Designing a nanobody against citrate lyase acyl carrier protein

The target, a bacterial citrate lyase acyl carrier protein, has this sequence: MELKKTAVAGTMESSDIMVTVEPRESGGIVLELTSSVMKQYGRRIERVIRETAAELGVEHALICAVDKGALDCTVRARVSAAIFRAAERENITWEVGK

The starting nanobody has this sequence: QVQLVESGGGLVQAGGSLRLACIASGRTSSLLSMAWFRQAPGKEREFVAAINLRDGSTYYGESVKGRFTISRDNAKNTVYLQMNRLKPEDTAVYFCAASKTLWNDMDEPEFYDFWGQGTQVTVSS

Predicted structure:
């Protein structure tokens, strides 16, 4: 999936994660991660972020995430939303007859 | 895949200086941070210094602040540790580490993905 712009999903609220996705030309997926539960769940959050980006076919991006204790499903949803927005694919998701 | 190779270790008298280098090879464009840790015999691995490879910000352990300086070259594949006013308690194996993720806790060894084999620094009295 080709990323065309920087996009954001999620919030800084409790139990959420704010995810910013910025296109890059090279360097793979690079991640900046801040989490209120870093020692306990940091590697798990990192894994969910990287797996979600890979499943959506993102090869190069900077992902900045600020986590306030999001569940794995919330992490996946926010990363996915930010990636779709960055790829300008929102219209495909909302189109009638899909 | 990233490989880290340390160099510059050796024997030095107390009060002297050494400069360590860590050369990264492989897929180095994915790295966001590099750090130095050290381990003396019978002790746990101790954080020494770290550098954010995106913005150049540096971080130091309390025992070395003011004496050690971490820096990088313009090619961003090599990180240095300048060690001044060395003390016998600085004697340790110094390990270079690197991560593909920038963590808000840069002083935790479990958050580094790649490690060098270490270089011995011995400070004699």
């Amino acid at each position: 999936m080709e990323l065309k712009k920087t996009a954001v999903a999620g919030t800084m609220e409790s139990s959420d994660i704010m995810v910013t996705v910025e296109p890059r030309e090279s360097g793979g997926i690079v991640l900046e991660l801040t989490s209120s539960v870093m020692k306990q769940y940091g590697r798990r959050i990192e894994r969910v972020i990287r797996e979600t980006a890979a499943e959506l076919g993102v090869e190069h991006a900077l992902i900045c995430a600020v986590d306030k204790g999001a569940l794995d499903c919330t992490v996946r949803a926010r990363v996915s939303a930010a990636i779709f927005r960055a790829a300008e694919r929102e219209n495909i998701t909302w189109e009638v007859g899909k | 895949q990233v490989q880290l190779v340390e160099s510059g270790g050796g024997l030095v008298q107390a009060g002297g200086s050494l400069r360590l280098a860590c050369i990264a090879s492989g897929r180095t464009s994915s790295l966001l941070s590099m750090a130095w840790f050290r381990q003396a015999p019978g002790k746990e691995r101790e954080f020494v210094a770290a550098i954010n490879l995106r913005d150049g910000s540096t971080y130091y352990g309390e025992s070395v602040k003011g004496r050690f300086t971490i820096s990088r070259d313009n090619a961003k594949n090599t990180v240095y540790l300048q060690m001044n006013r060395l003390k016998p308690e600085d004697t340790a194996v110094y390990f270079c580490a690197a991560s593909k993720t920038l963590w808000n806790d840069m002083d935790e060894p479990e958050f580094y993905d790649f490690w060098g084999q270490g270089t011995q620094v011995t400070v004699s009295s």

Residues are numbered sequentially along each chain, without an antibody numbering scheme. All structures here are computed, and every effect on binding is a judgment drawn from how a prediction rates the interface, not a measurement.

The site combines a strand, running from target Ile29 to Ser35, with a helical face that presents Met38, Lys39, Gly42, Arg43, Glu46 and Arg50. Target Leu62 lies on another strand, and Arg24 and Gly27 lie in a loop. The nanobody begins with most of its contacts in CDR3, which pairs with the strand through backbone hydrogen bonds and lays side chains against the helix. CDR1 and CDR2 also reach the strand. Each design below is built on, and compared with, the best design so far, called the incumbent.

1. Thr101→Val, in the binder's CDR3, is predicted to be deleterious. In the incumbent, the threonine rests against target Leu31 and hydrogen bonds with target Glu46 and Arg50. With valine, the complex cannot be placed reliably. Valine has nearly the same shape but carries a methyl in place of the hydroxyl, so the likely cost is the loss of a polar partner for those charged helix residues. Thr101 stays.

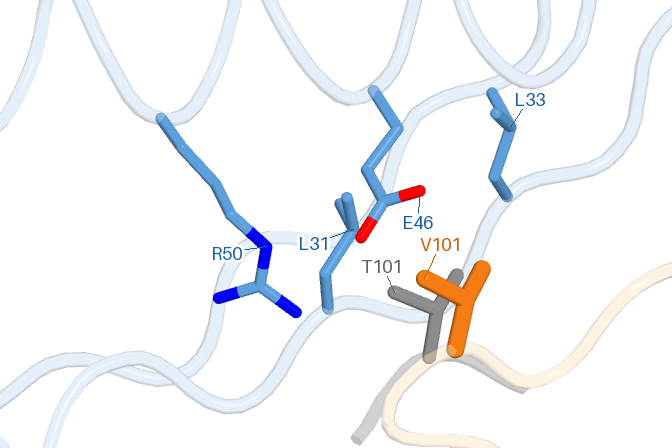
Thr101→Val near target Leu31, Leu33, Glu46 and Arg50, with the old side chain gray, the new one orange and the target's residues blue, as in all the close-ups. Each close-up shows one of several predicted models, with close polar atoms joined by dashes; only those that persist from model to model count as bonds in the text.

2. Ser29→Asn, in CDR1, is predicted to be neutral. The serine only grazes target Gly27 and Val30, and the asparagine makes no lasting contact. Exchanging small polar side chains at the rim of the interface seems to matter little here, and the incumbent is kept.

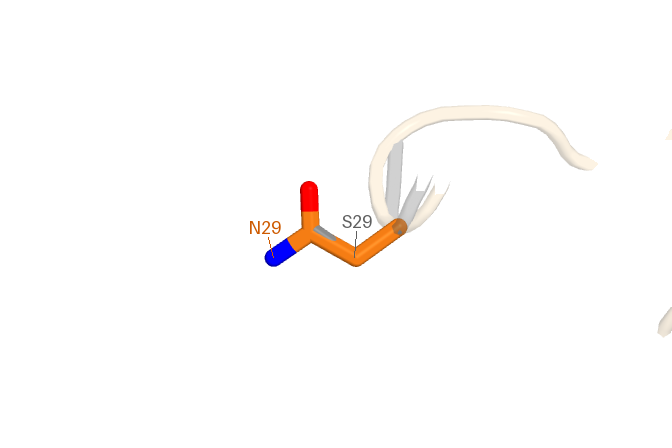
Ser29→Asn, with the old binder laid onto the new pose and no target residue near enough to draw.

3. With Asn104→Tyr and Asp113→Glu together in CDR3, predicted affinity falls sharply. Asn104 in the incumbent pairs its backbone with target Leu33, contacts Thr34 and Met38, and hydrogen bonds to the backbone of Ser35. Binder Asp113 forms a salt bridge with target Arg43 while lying near the like-charged Glu46. The new design has no dependable binding geometry. A ring may crowd position 104, or a longer acid may be misplaced at 113, but this pair cannot separate the two. Neither is retained.

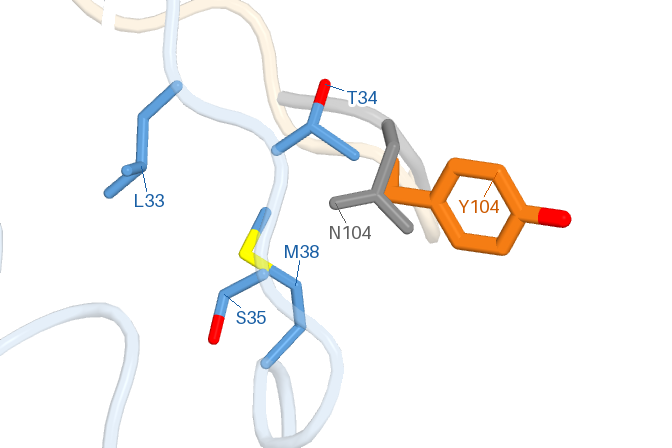
Asn104→Tyr beside target Leu33, Thr34, Ser35 and Met38.

4. The design carrying Met34→Thr, in CDR1, comes out ahead in the prediction. Neither side chain makes a persistent contact with the target, so the contacts do not explain the gain. This position usually points into the nanobody's core, and a change there could alter how the loops are supported. The design becomes the incumbent.

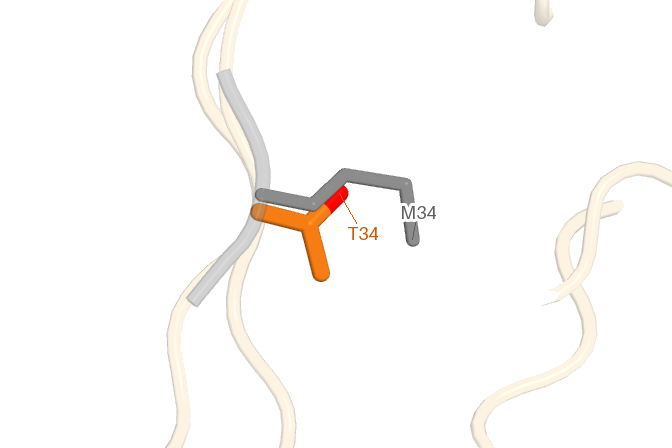
Met34→Thr, with no target residue close enough to be shown.

5. For Trp103→Ser, in CDR3, predicted affinity is much lower. The tryptophan spans strand and helix, touching target Leu33, Met38, Gly42, Arg43 and Glu46, whereas the serine design yields no trustworthy arrangement of the two proteins. A glycine on a helix leaves room for a broad ring to lie close to the backbone. Serine is presumably far too small to cover that surface, and Trp103 remains.

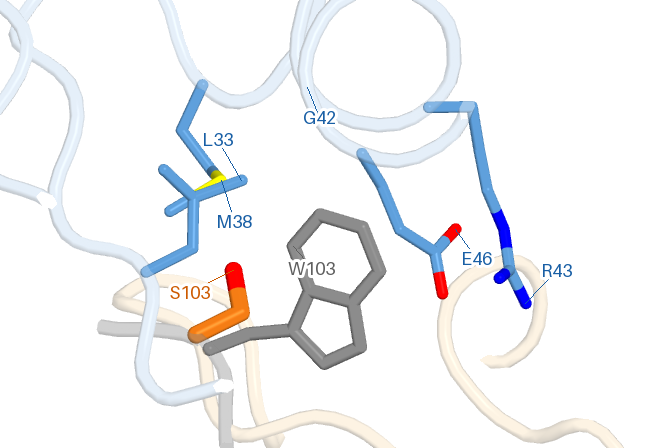
Trp103→Ser, with the variant laid onto the earlier design's pose, among target Leu33, Met38, Gly42, Arg43 and Glu46.

6. Arg54→Tyr, in CDR2, comes out far behind in the prediction. The incumbent's arginine makes a salt bridge with target Glu32 and leans on Leu62, although it also lies near the positive Arg24. With tyrosine, the placement of the nanobody becomes uncertain. Tyrosine offers nonpolar surface but no charge, which suggests that the salt bridge is worth more than any relief of repulsion. The arginine is kept.

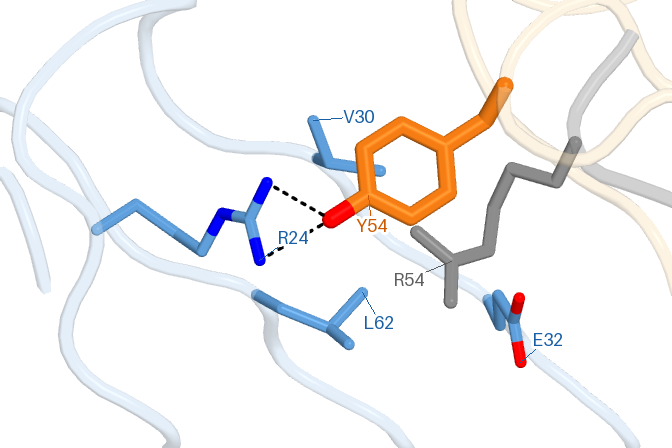
Arg54→Tyr with target Arg24, Val30, Glu32 and Leu62.

7. Leu32→Phe in CDR1, combined with Phe111→Thr in CDR3, is predicted to be strongly deleterious. Before the change, binder Leu32 sits against target Val30 and Leu31, and binder Phe111 covers target Met38 and Arg43. Afterward, no convincing complex emerges. One replacement adds bulk beside the strand and the other removes it from the helix, so either or both could be responsible. The incumbent stands.

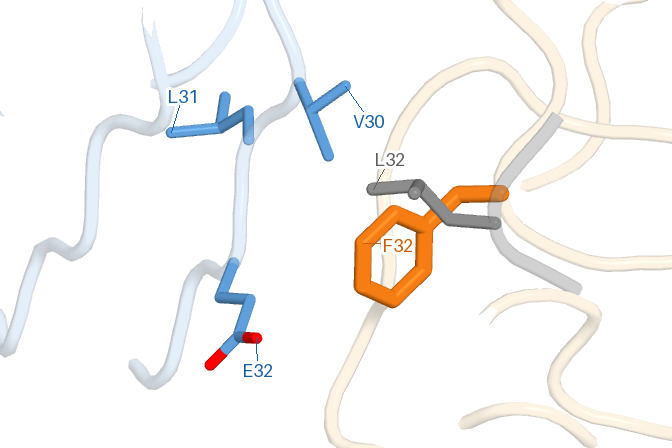
Leu32→Phe next to target Val30, Leu31 and Glu32.

8. When the only replacement is Phe111→Glu, predicted affinity drops steeply. The ring's contacts with target Met38 and Arg43 give way to a complex with no well-defined orientation. An acid might look suitable near target Lys39 and Arg43, but methionine and the hydrocarbon stem of arginine offer a nonpolar patch. That patch appears to need nonpolar cover, which the threonine in design 7 would also supply poorly. Phe111 stays.

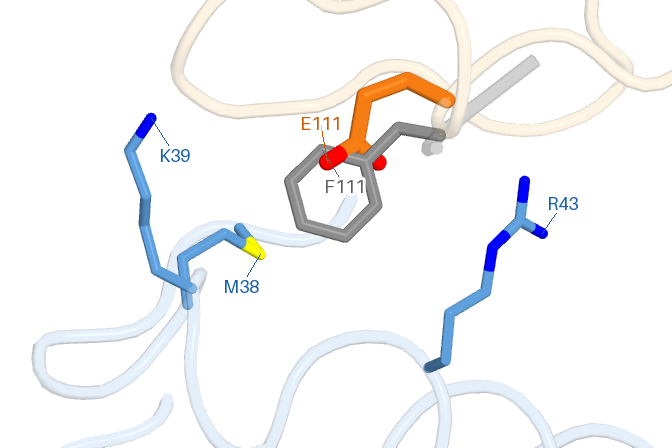
Phe111→Glu facing target Met38, Lys39 and Arg43.

9. Asp105→Leu, in CDR3, gives a lower predicted affinity. The aspartate makes only glancing contact with target Met38, yet the leucine design cannot be positioned with any assurance. So light a contact does not account for the result. The aspartate may help shape the loop or complement the positive charge of the nearby helix, and it is retained.

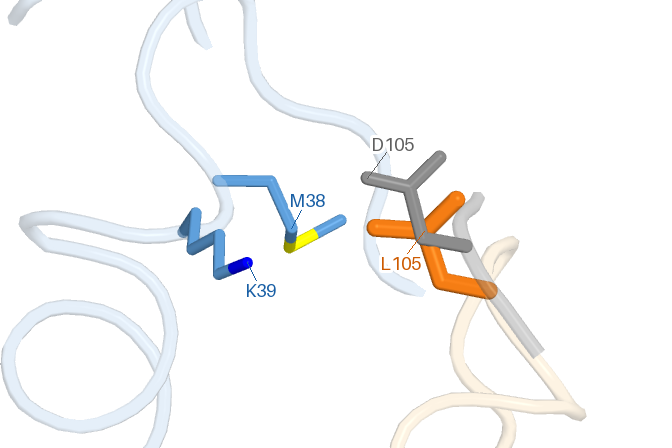
Asp105→Leu near target Met38 and Lys39.

10. Asn104→Trp comes out well behind in the prediction. The asparagine fits among target Leu33, Thr34, Ser35 and Met38, and with tryptophan the modelled binding mode is unreliable. This time position 104 is changed alone. Together with the tyrosine in design 3, the result suggests that large rings suit this spot poorly, while a compact amide can approach the backbone of Ser35. The incumbent is unchanged.

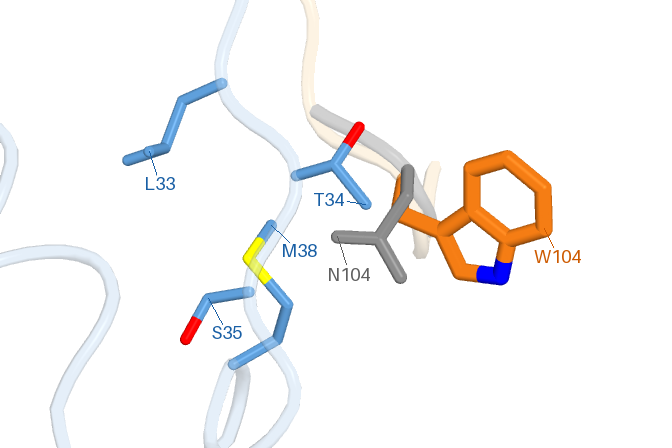
Asn104→Trp beside target Leu33, Thr34, Ser35 and Met38.

11. With Leu32→Ala in CDR1 and Leu102→Val in CDR3, predicted affinity rises. Alanine only brushes target Val30 and Leu31, where leucine made fuller contact. Valine preserves position 102's backbone hydrogen bonds with target Leu31 and Leu33 and its contact with Glu32. Elsewhere, binder Lys100 gains a backbone pairing with target Leu31, and binder Arg54 is no longer close to target Arg24. Valine favors strand conformations, and alanine may let the loops settle closer, but neither can be credited alone. Both pass into the new incumbent.

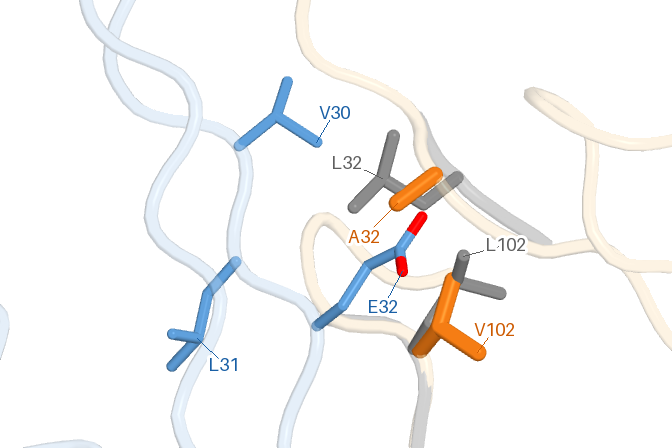
Leu102→Val and Leu32→Ala along target Val30, Leu31 and Glu32.

12. Asn52→Glu, in CDR2, leaves predicted affinity essentially unchanged. The asparagine lies just within reach of target Glu32, and the glutamate puts a like charge near it. Any repulsion seems to be tolerated, perhaps because the position is peripheral. With no gain, the replacement is not carried forward.

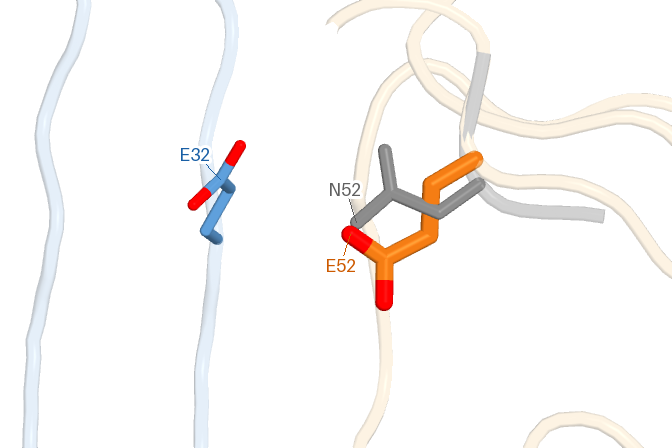
Asn52→Glu near target Glu32.

13. Ser33→Ala, in CDR1, is predicted to be beneficial. Neither residue engages the target consistently. Binder Phe111 gains contact with target Lys39, while binder Lys100 loses its backbone pairing with target Leu31. These mixed shifts offer no clear explanation, and the effect is probably indirect. This design takes over as the incumbent.

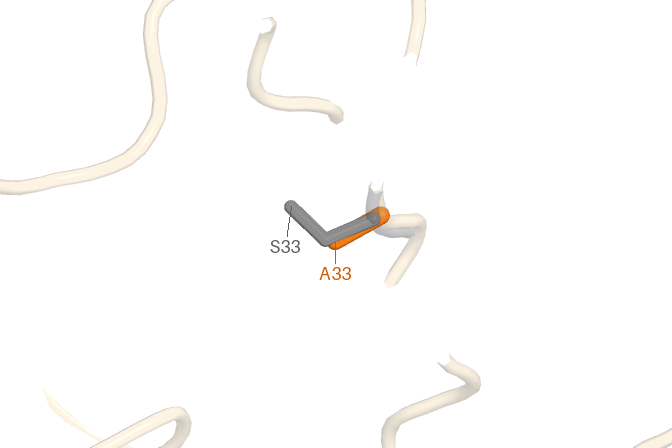
Ser33→Ala, with no target residue within drawing range.

14. After Lys100→Gly, in CDR3, predicted affinity is higher. Glycine keeps the backbone hydrogen bond to target Arg50 and restores the backbone pairing with target Leu31. Binder Ser30 also gains a backbone hydrogen bond with target Gly27. The useful contacts at position 100 need no side chain, so removing one may let the main chain fit better, and it also takes a positive charge away from the region of Arg50. Gly100 joins the incumbent.

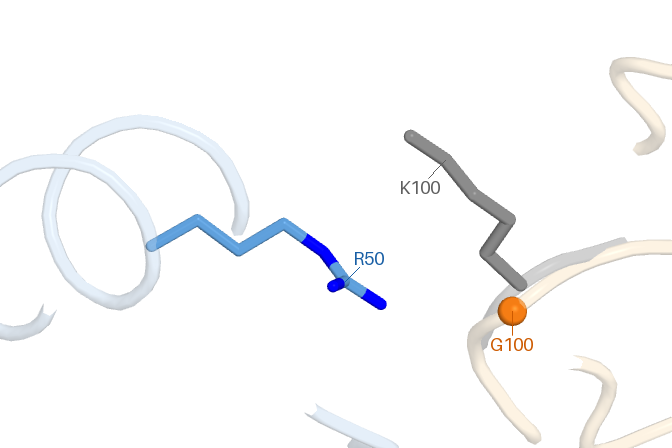
Lys100→Gly beside target Arg50.

15. The CDR3 pair Gly100→Arg and Phe111→Met comes out behind in the prediction. Arginine keeps the backbone bonds to target Leu31 and Arg50, but presses its positive side chain against Arg50, and the bond between binder Ser30 and target Gly27 disappears. Methionine still contacts target Met38 and Arg43, as the ring does. Repulsion or crowding at 100 is plausible, though weaker packing at 111 cannot be excluded. Both replacements are dropped.

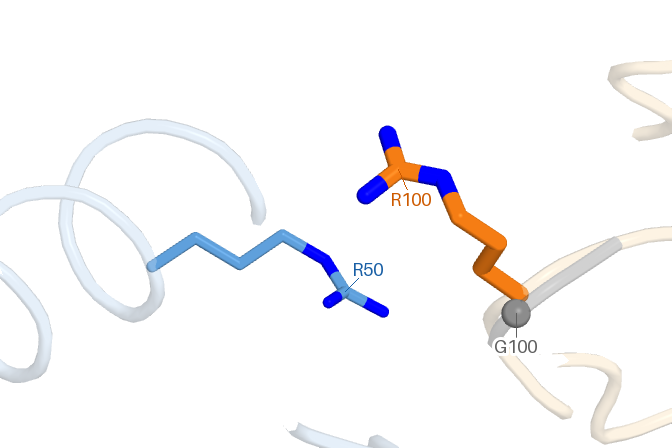
Gly100→Arg beside target Arg50.

16. Asp105→Lys with Asp113→Phe, both in CDR3, lowers predicted affinity greatly. In the incumbent, Asp105 now rests against target Met38, and Asp113 bridges to target Arg43 while remaining near Glu46. The altered nanobody finds no credible placement. Removing both acids and adding a base probably suits a helix bearing Lys39 and Arg43 badly, although the share of each replacement is unknown. Both aspartates stay.

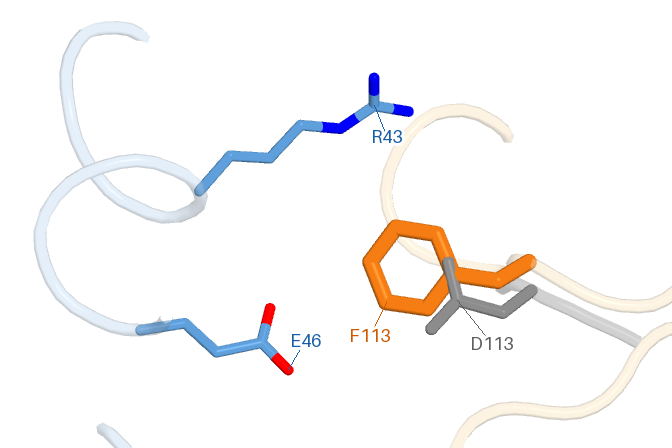
Asp113→Phe near target Arg43 and Glu46.

17. Glu108→Gln, in CDR3, is deleterious in the prediction. Glutamate lies along target Lys39 and forms a salt bridge with it, whereas glutamine keeps only a faint contact. Because the two side chains are almost the same size, the comparison points to charge as the useful property. Glu108 is kept.

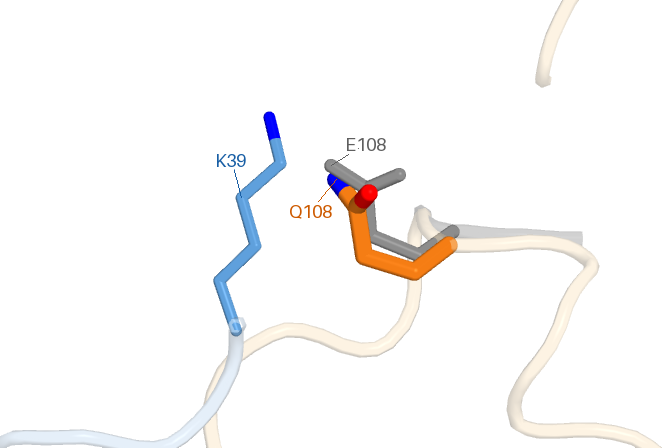
Glu108→Gln next to target Lys39.

18. With Gly100→Thr, predicted affinity falls. Threonine retains the backbone bonds to target Leu31 and Arg50 and even adds a hydrogen bond to Arg50, so the contacts alone do not explain the loss. Since threonine is uncharged, repulsion cannot be the whole story at this position. Glycine's small size or backbone freedom is an inference that fits the lysine, arginine and threonine designs alike. The incumbent holds.

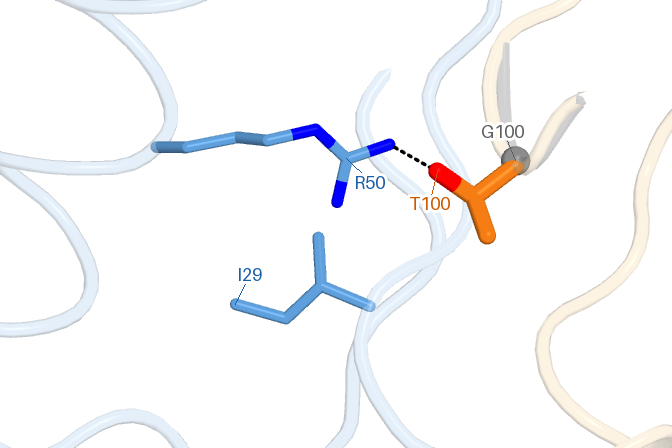
Gly100→Thr near target Ile29 and Arg50.

The best design overall is design 14, which comes out far ahead of the start in the prediction and has a confidently modelled interface. It carries Leu32→Ala, Ser33→Ala, Met34→Thr, Lys100→Gly and Leu102→Val.

Its sequence is: QVQLVESGGGLVQAGGSLRLACIASGRTSSLAATAWFRQAPGKEREFVAAINLRDGSTYYGESVKGRFTISRDNAKNTVYLQMNRLKPEDTAVYFCAASGTVWNDMDEPEFYDFWGQGTQVTVSS

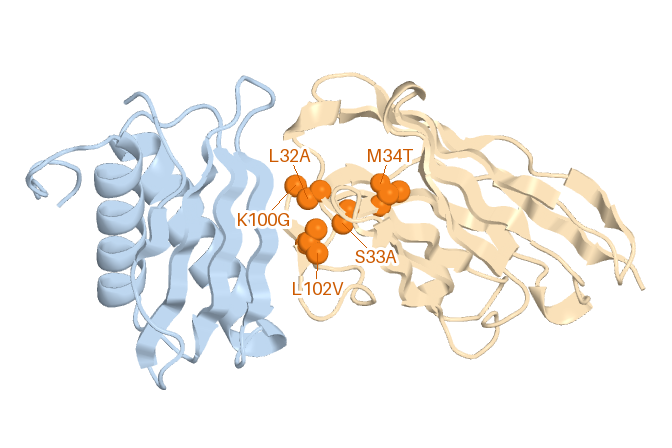
The whole final complex, with the target pale blue, the binder pale orange and the side chains that differ from the start as orange spheres.

Against this target, the predictions favor a CDR3 whose backbone, at positions 100, 102 and 104, pairs with target Leu31 and Leu33. Glycine is preferred at 100, and valine serves at 102. Position 101 calls for a hydroxyl that can reach target Glu46 and Arg50, and 104 for a compact polar side chain near target Ser35. Broad nonpolar cover comes from Trp103, between strand and helix, and Phe111, over target Met38 and Arg43.

Around these residues, the predictions favor complementary charges: binder Arg54 for target Glu32, and binder Glu108 for target Lys39. Aspartate is also preferred at 105, and is worth keeping at 113 opposite target Arg43, although 113 is never changed alone. In CDR1, the favored design has small residues at 32 to 34, which appear to act indirectly. The changes to avoid, on this computed evidence, are adding a side chain at 100, removing the hydroxyl at 101, shrinking Trp103, putting a large ring at 104, making 111 polar, and giving up the salt bridges.